# Substitutions in a minibinder against a mannose PTS EIIAB component

The target was the mannose-specific EIIAB component of a phosphotransferase system (PTS) from Lactobacillales: MRKIVIASHGKLADGMKSTLDLFIPKETNITYMSAYIDNFPSIEEQIESFIENIQEGDEVIIFTDLYGGSVNQKFLEVSKNFNNFYVVAGFNVAIIIELIYSQGPMSYQKINNIIEKSRLAIRLANAKDFSSKEIIKPEESNDHNADVNNSNKSIVLRVDERLVHGQIAMVWSRELALHGIIVANDEAANNETQKMALKMAVPDGIRVLIRSVEDVIDVLKDKRANTKNLLVIVRTVQDALRLAQGANNIDYINIGNVGKSVEGKKTTLSQFVMLTDDEMNALKGLVKVHPNTCLQNLPSDEKIKAETFFK

The starting design was a 72-residue minibinder: NTEEALEELQEMFHKMMRDFFSNGGRGFGDDVDDFFDDIDNDDDDDDDDEAFARRFLSLISFYSRALAQVRR

Computed backbone of the complex, before any changes:
């Protein structure tokens, strides 16, 4: 069993408990020790009580607040009597969370790797130096962008009022051999809970990006998009028109499922597509810029050309 | 209610964390560069500490922001 101790001079360990309780499961096995507190047991008593509960095969990881400090030294002395006993000096929220979710047996090499990664979580967050500027890629100004439509790519734009749901993502991923899914939706882009739900709706192994409609237009203009199989999903026909007017590399426009959640007068175009007058006008505009726009809910369904609804 | 929403959010986060570590830390970036890098480097090693840390912190920051929205 993996057992974790967080030990500190003073109540720093108690503060970590308060923070970690927001992030980790309640049943997580962490012992918190505060040294040098009036009316608390001594750190020696706390350590001895913990050690009495160590069983054969346990992995023990100790986090102490100060390298070379008295708490650190007491655990180093104790560690001499055990195998699978690791003493780490220093910690942040990131190292504890990574360790809790780390799978497989711990080793000195593995814990050093976790340490190296966790140091990257301590950084000057508002740095505005030349290093940040050097990350900016040079623009590729040339006439080589003429290869946009010659690459082995497939960019499909789908209208689905439910955005992403697992069964649709699975079926279209297989049909289109997708590398990734892009959700273009202004509301979801600003709602972290909706983003999490959307990411969880996609099966493992499919990359997901959730951005505003205008951001996605810029993403589709990125040269990296021109070599990928991508499904772009919008909630509304109006948003599909925004994308189609802004990006010129969309190969197929799919009106999949729209109209059940909108009240008012609607024109039924298919089993899954019912549009208001405003949406019909947007669809007309969409057909004008992309005549190959089709109604199709599943890849196995017959395609219905949207232009057939306009003379 | 807030208590139920917080529990649901925590369960979702735990599932995301388990999936993140099961996939070698790939597929959960929130950045455009991470999105394309994850596609291009699907069989790339996950020993790139900077990329892993960036994606890991992005996942934690997702949760932190979602927690703030629920507590509102």
């Amino acid at each position: 069993m993996r057992k974790i101790v967080i030990a500190s001079h003073g109540k720093l360990a108690d503060g970590m408990k308060s923070t970690l309780d927001l992030f980790i499961p309640k049943e997580t096995n962490i012992t918190y020790m505060s040294a040098y507190i009036d009316n608390f047991p001594s750190i020696e008593e706390q350590i001895e009580s913990f050690i009495e509960n160590i069983q054969e095969g346990d992995e023990v990881i100790i986090f102490t607040d100060l390298y070379g400090g008295s708490v650190n030294q007491k655990f180093l002395e104790v560690s001499k009597n055990f195998n699978n006993f690791y003493v780490v000096a220093g910690f942040n929220v990131a190292i504890i969370i990574e360790l809790i979710y780390s799978q497989g047996p711990m080793s000195y090499q593995k814990i050093n790797n976790i340490i190296e990664k966790s140091r990257l979580a301590i950084r000057l967050a508002n740095a505005k130096d030349f290093s940040s500027k050097e990350i900016i890629k040079p623009e590729e100004s040339n006439d080589h962008n003429a290869d946009v439509n010659n690459s082995n790519k497939s960019i499909v734009l789908r209208v689905d009022e439910r955005l992403v749901h697992g069964q649709i993502a699975m079926v279209w991923s297989r049909e289109l051999a997708l590398h990734g899914i892009i959700v273009a939706n202004d509301e979801a882009a600003n709602n972290e809970t909706q983003k999490m739900a959307l990411k969880m709706a996609v099966p493992d192994g499919i990359r997901v990006l959730i951005r505003s409609v205008e951001d996605v237009i810029d993403v589709l203009k990125d040269k990296r998009a021109n070599t990928k199989n991508l499904l772009v999903i919008v909630r509304t026909v109006q948003d599909a028109l925004r994308l189609a007017q802004g990006a010129n590399n969309i190969d197929y426009i799919n009106i999949g499922n729209v109209g059940k959640s909108v009240e008012g007068k609607k024109t039924t175009l298919s089993q899954f597509v019912m549009l208001t007058d405003d949406e019909m006008n947007a669809l007309k505009g969409l057909v004008k810029v992309h005549p190959n726009t089709c109604l199709q809910n599943l890849p196995s369904d017959e395609k219905i050309k949207a232009e057939t609804f306009f003379k | 209610n807030t208590e139920e929403a917080l529990e649901e959010l925590q369960e979702m986060f735990h599932k995301m964390m388990r999936d993140f570590f099961s996939n070698g830390g790939r597929g959960f970036g929130d950045d455009v560069d991470d999105f394309f890098d994850d596609i291009d480097n699907d069989d790339d090693d996950d020993d790139d500490d900077e990329a892993f840390a960036r994606r890991f912190l992005s996942l934690i920051s997702f949760y932190s922001r979602a927690l703030a929205q629920v507590r509102r």

The binder's first and third helices lay against target residues around F23, Y101 and M196, with the third also reaching K117 and E192. Its second helix covered a nonpolar patch including the target's I182, L209 and V219, bordered by R207, R224 and K228.

Every structure and effect on binding described here came from computation, not experiment. Each mutant was built on the best design so far and compared with it.

## M17F/F36Y/F52E

M17F/F36Y/F52E was predicted to diminish binding and was dropped. Binder M17 had touched target Y101, binder F36 the pocket around target V219, and binder F52 target E98 and K117. The mutant could not be placed reliably, but exchanging a ring for an acid beside E98 may have been costly.

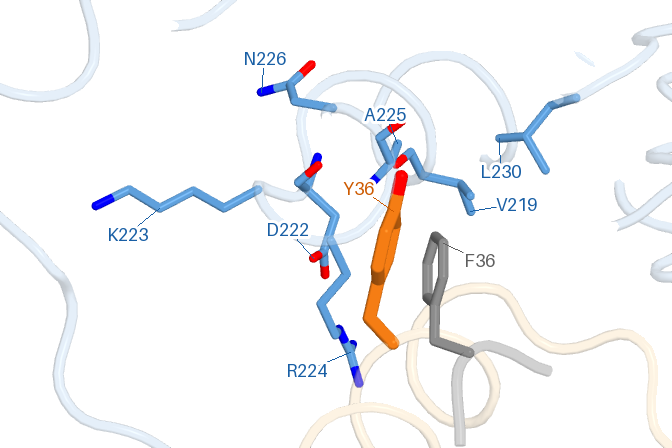
F36Y near target V219, R224 and A225, overlaid on the earlier pose, with the old side chain gray, the new one orange and target residues blue. Dashes in these pictures mark polar contacts in a single prediction; the description keeps to bonds found in a majority of the models.

## F21L/F36Y/I39M

Predicted affinity was essentially unchanged by F21L/F36Y/I39M, so the starting design stayed. Binder Y36 kept the phenylalanine's contacts and hydrogen-bonded to the target's V219 backbone. Binder M39 additionally reached target L230, while binder L21 kept target Y101 but lost E98. Tyrosine thus seemed tolerable at 36, pointing to M17F or F52E in the previous mutant.

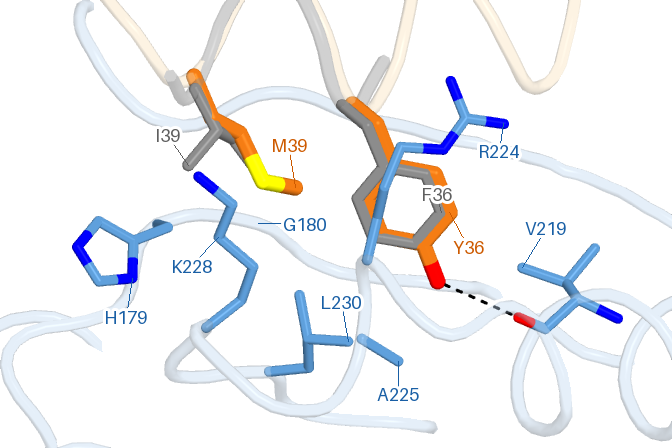
F36Y and I39M beside target H179, V219, R224, K228 and L230.

## G29A/F35D/Q69E

The G29A/F35D/Q69E mutant was predicted to bind more weakly and was discarded. Binder G29 and Q69 had hydrogen-bonded to target K199 and E192, respectively, and binder F35 had rested on target I182, L209 and L230. No dependable structure emerged, though a charged aspartate would plausibly suit that greasy surface poorly.

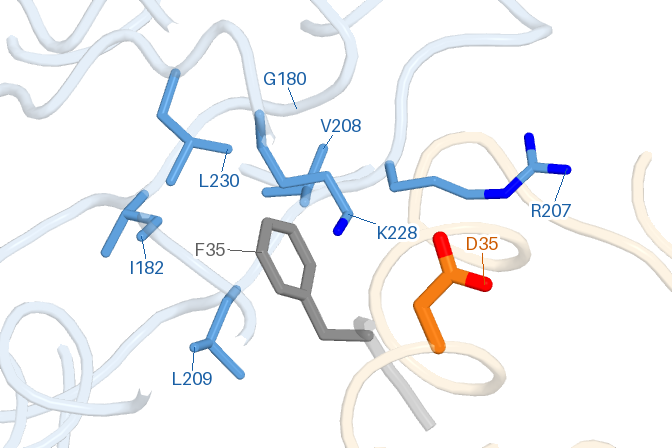
F35D overlaid on the earlier pose, near target I182, R207, L209 and L230.

## F21I/F35W/Q69E

F21I/F35W/Q69E was predicted to boost binding and became the best design so far. Binder W35 covered much the same patch as phenylalanine, and its indole NH could explain a new hydrogen bond to the target's R207 backbone. Binder E69 gained hydrogen bonds to target T193, despite lying near the like-charged E192. Binder I21 retained target Y101 but lost E98. The added hydrogen bonds may have helped, although no substitution was tested alone.

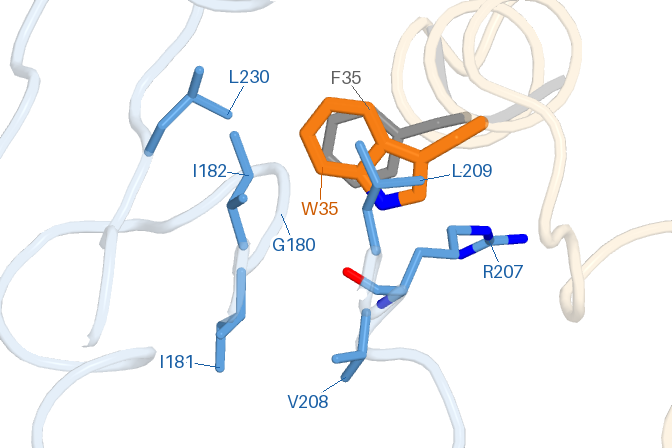
F35W against target G180, I182, R207, L209 and L230.

## F36R/D37I/Y63K

Predicted affinity decreased sharply with F36R/D37I/Y63K, which was rejected. Binder D37 had made no lasting contact, but binder F36 had sat between target V219 and R224, and binder Y63 against target F23 and M196. The mutant's placement was uncertain; putting positive charges where rings had packed was a likely problem.

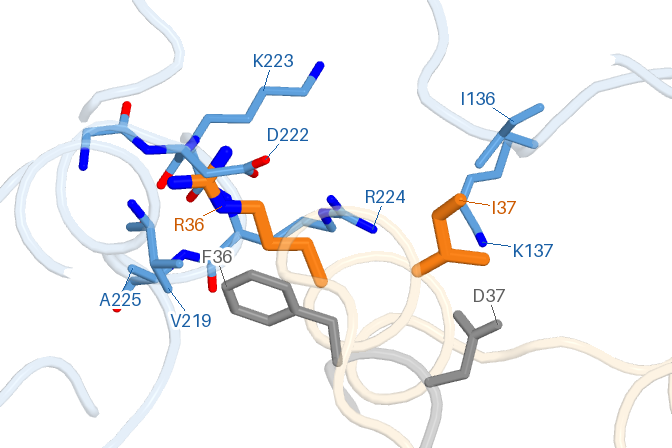
F36R and D37I overlaid on the earlier pose, near target V219, D222, R224 and A225.

## F36R/I60E/R65Y

F36R/I60E/R65Y was predicted to bind far more weakly and was set aside. Besides again replacing the ring at binder position 36, it put an acid where binder I60 had met target F23 and removed binder R65's salt bridge to target E192. Without a trustworthy model, any of these could have been responsible.

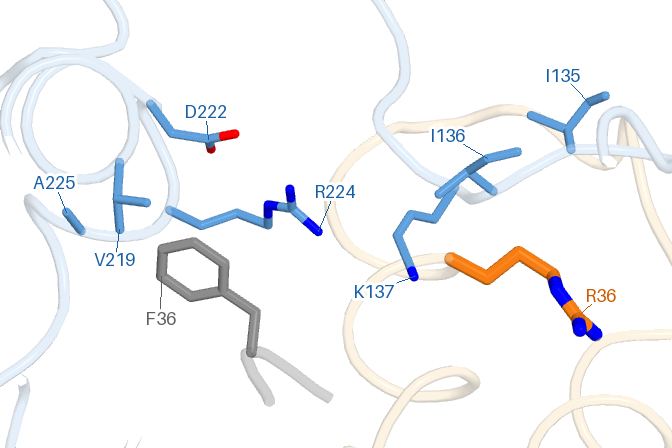
F36R overlaid on the earlier pose, near target V219, D222, R224 and A225.

## D31E/R54Q/R65Y

With D31E/R54Q/R65Y, predicted affinity decreased steeply, and the best design so far stood. Binder D31 had only grazed target R211, and binder R54 had no consistent partner. Losing the charge pair between binder R65 and target E192 was therefore the likeliest cause, though the new interface could not be modelled with confidence.

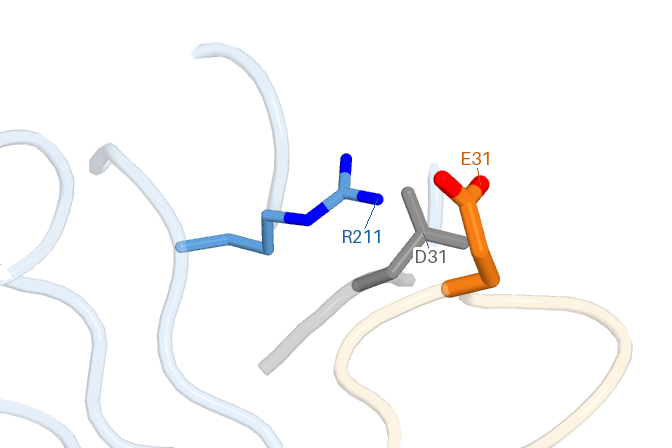
D31E beside target R211.

## M17Q/E50P/E69L

M17Q/E50P/E69L was predicted to diminish binding greatly and was not kept. No reliable complex resulted. Leucine could not reproduce binder E69's side-chain hydrogen bonding near target T193, and glutamine made binder position 17 more polar against target Y101. Binder E50 had only brushed the target, but proline might have distorted its helix.

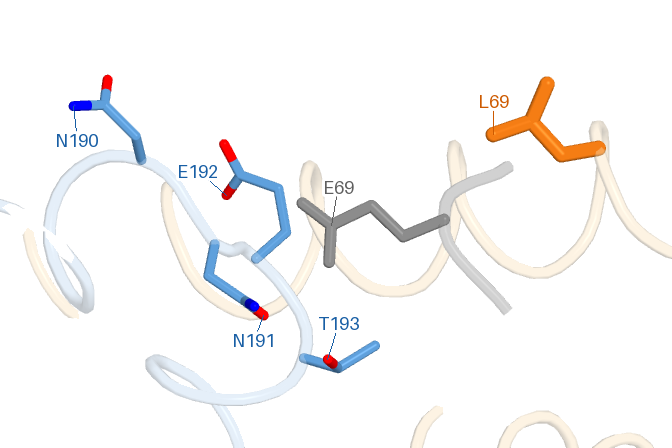
E69L overlaid on the earlier pose, near target N190, N191, E192 and T193.

## L9A/F52L/L57Y

Predicted affinity decreased for L9A/F52L/L57Y, and it too was dropped. The substitutions shortened binder L9 against target M196, removed binder F52's ring from target E98 and K117, and enlarged binder L57 against target A121. Lost packing or crowding could explain this, but the binding mode was unresolved.

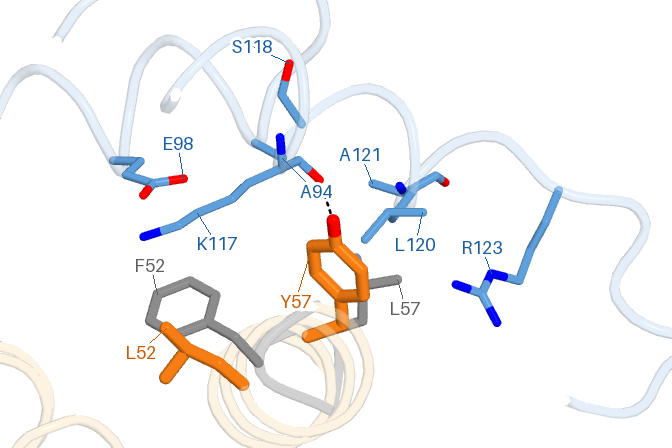
L57Y and F52L near target E98, K117, L120 and A121.

## F36V/F52L/A66S

F36V/F52L/A66S was discarded after being predicted to bind much more weakly. Binder A66 had touched target E192 and T193, and serine changed its size little. Although no firm pose was found, the larger loss probably lay at binder positions 36 and 52, where smaller aliphatic groups replaced broad, flat rings.

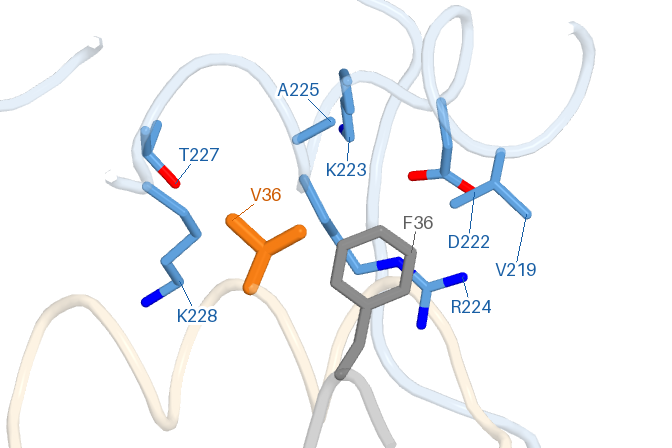
F36V overlaid on the earlier pose, near target V219, D222, R224 and A225.

## M12R/W35F/F52R

A large decrease in predicted affinity ruled out M12R/W35F/F52R. Arginines replaced binder M12, on the target's nonpolar M196, A197 and M200, and binder F52, beside target K117. The new contacts were uncertain. Reverting binder W35 gave up its hydrogen-bond donor, but phenylalanine had served in the starting design, making the arginines more suspect.

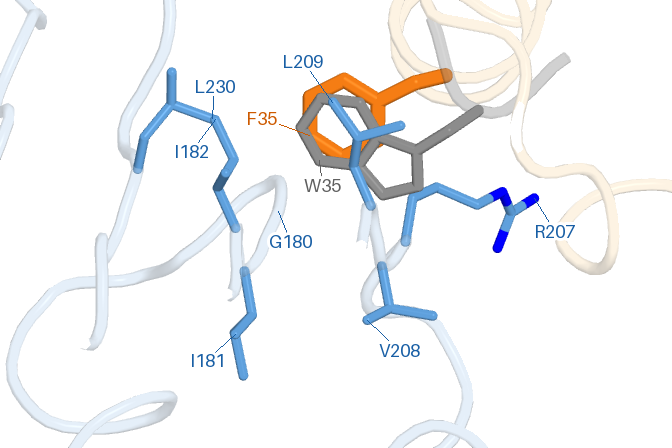
W35F near target I182, R207, L209 and L230.

## M12F/F28D/V32E

M12F/F28D/V32E was predicted to diminish binding severely and went no further. Acids replaced binder F28, which had leaned on target K199, and binder V32, which had touched target L209 and V219. A rigid ring also replaced the flexible binder M12. Burying charge may have hurt, though no credible structure was available to show it.

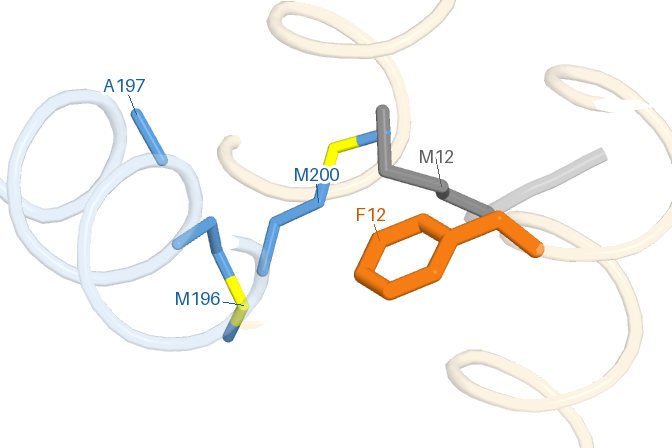
M12F near target M196, A197 and M200.

## V32P/F62S/Y63F

Predicted affinity increased with V32P/F62S/Y63F, making it the best design so far. Binder P32 kept target L209 and V219 and added R211; proline is nonpolar and often fits a helix's first turn. Binder S62 traded packing along target E192, K195, M196 and K199 for a hydrogen bond to E192. Binder F63 stayed on target F23 but lost M196 and the hydrogen bond to L22. Nearby, binder D30 gained a salt bridge to target K199. These mixed changes did not single out a cause.

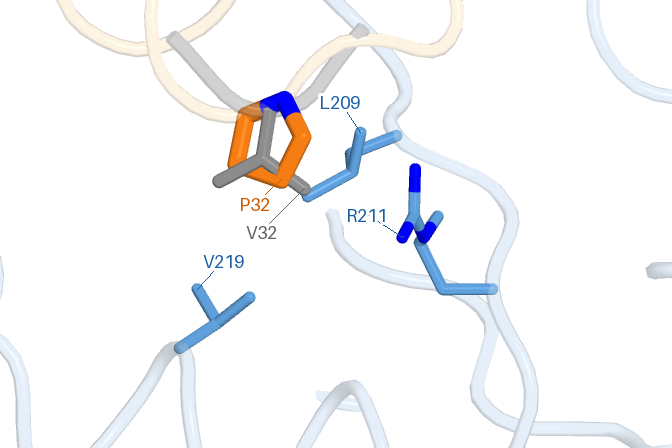
V32P against target L209, R211 and V219.

## F13L/D37M/R54T

The F13L/D37M/R54T mutant was predicted to bind more weakly and was not adopted. Binder L13 still touched target F23, binder M37 remained without a partner, and binder T54 gained a hydrogen bond to target R123. Elsewhere, binder F56 lost packing on target E98, and binder E69 on target N191 and E192. The substituted residues' own contacts did not explain the decline.

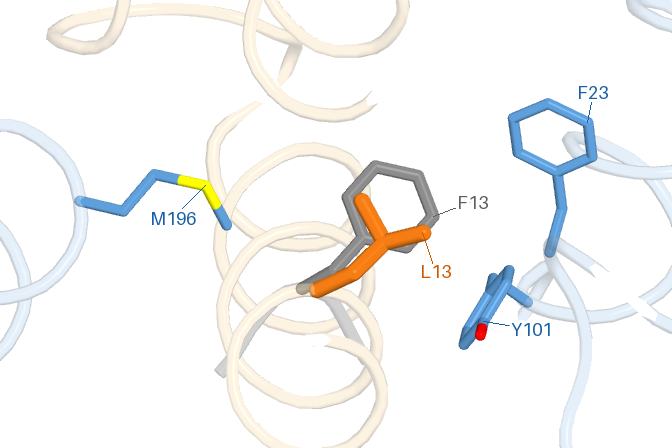
F13L near target F23, Y101 and M196.

## G29A/F52Y/S64T

G29A/F52Y/S64T was predicted to boost binding greatly and became the best design so far. Binder Y52 preserved the ring's packing on target E98 and K117 while its hydroxyl offered a new hydrogen bond to E98. Binder T64, a methyl group larger than serine, now reached target F23. Binder A29 only skimmed target V208. The new contacts at 52 and 64 plausibly contributed, but their shares could not be separated.

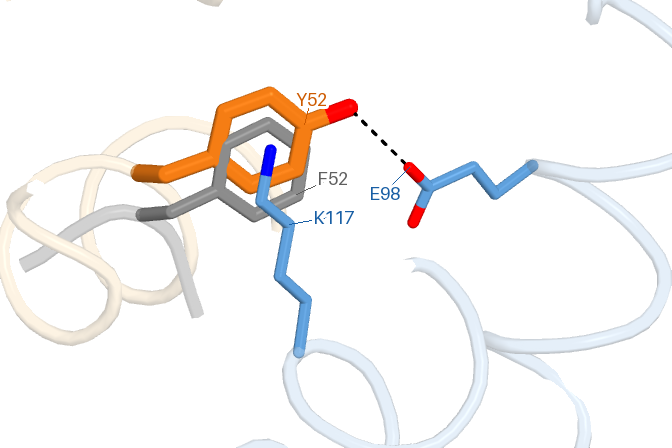
F52Y beside target E98 and K117.

## The final design

The best design overall carried F21I/G29A/V32P/F35W/F52Y/F62S/Y63F/S64T/Q69E: NTEEALEELQEMFHKMMRDFISNGGRGFADDPDDWFDDIDNDDDDDDDDEAYARRFLSLISSFTRALAEVRR

Its interface was modelled with confidence, and it was predicted to bind far more tightly than the starting design.

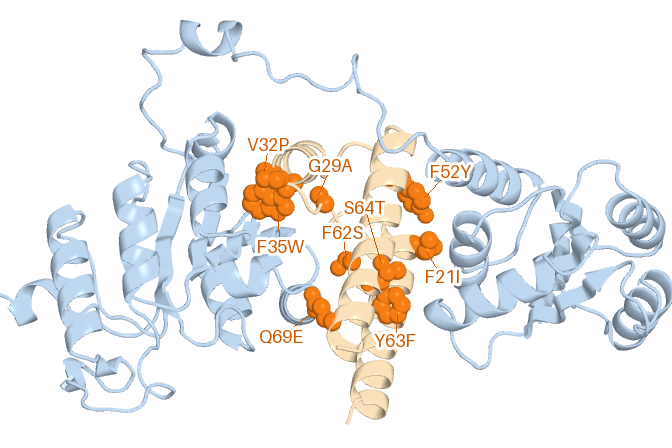
The final complex, with the target pale blue, the binder pale orange and side chains that differ from the start as orange spheres.

## What this target wants from a binder

Because substitutions always came in groups, these preferences are inferences. The predictions favored aromatic rings at binder positions 35, 36, 52 and 63: tryptophan over target I182 and L209, phenylalanine or tyrosine by V219, tyrosine beside E98, and phenylalanine on F23. Rings that also hydrogen-bonded featured in improved designs at 35 and 52, though a similar bond at 36 came with no net gain.

Around these, the predictions favored keeping binder M12 and M17 on target M196 and Y101, a compact nonpolar residue such as proline at binder position 32, and binder F13, I60 and T64 around target F23. Near target E192 and T193, they favored binder S62, R65 and E69 for hydrogen bonds and a salt bridge.

They disfavored mutants that put charges into nonpolar contacts, replaced the rings at 36 or 52 with smaller aliphatic groups, or removed the binder's R65.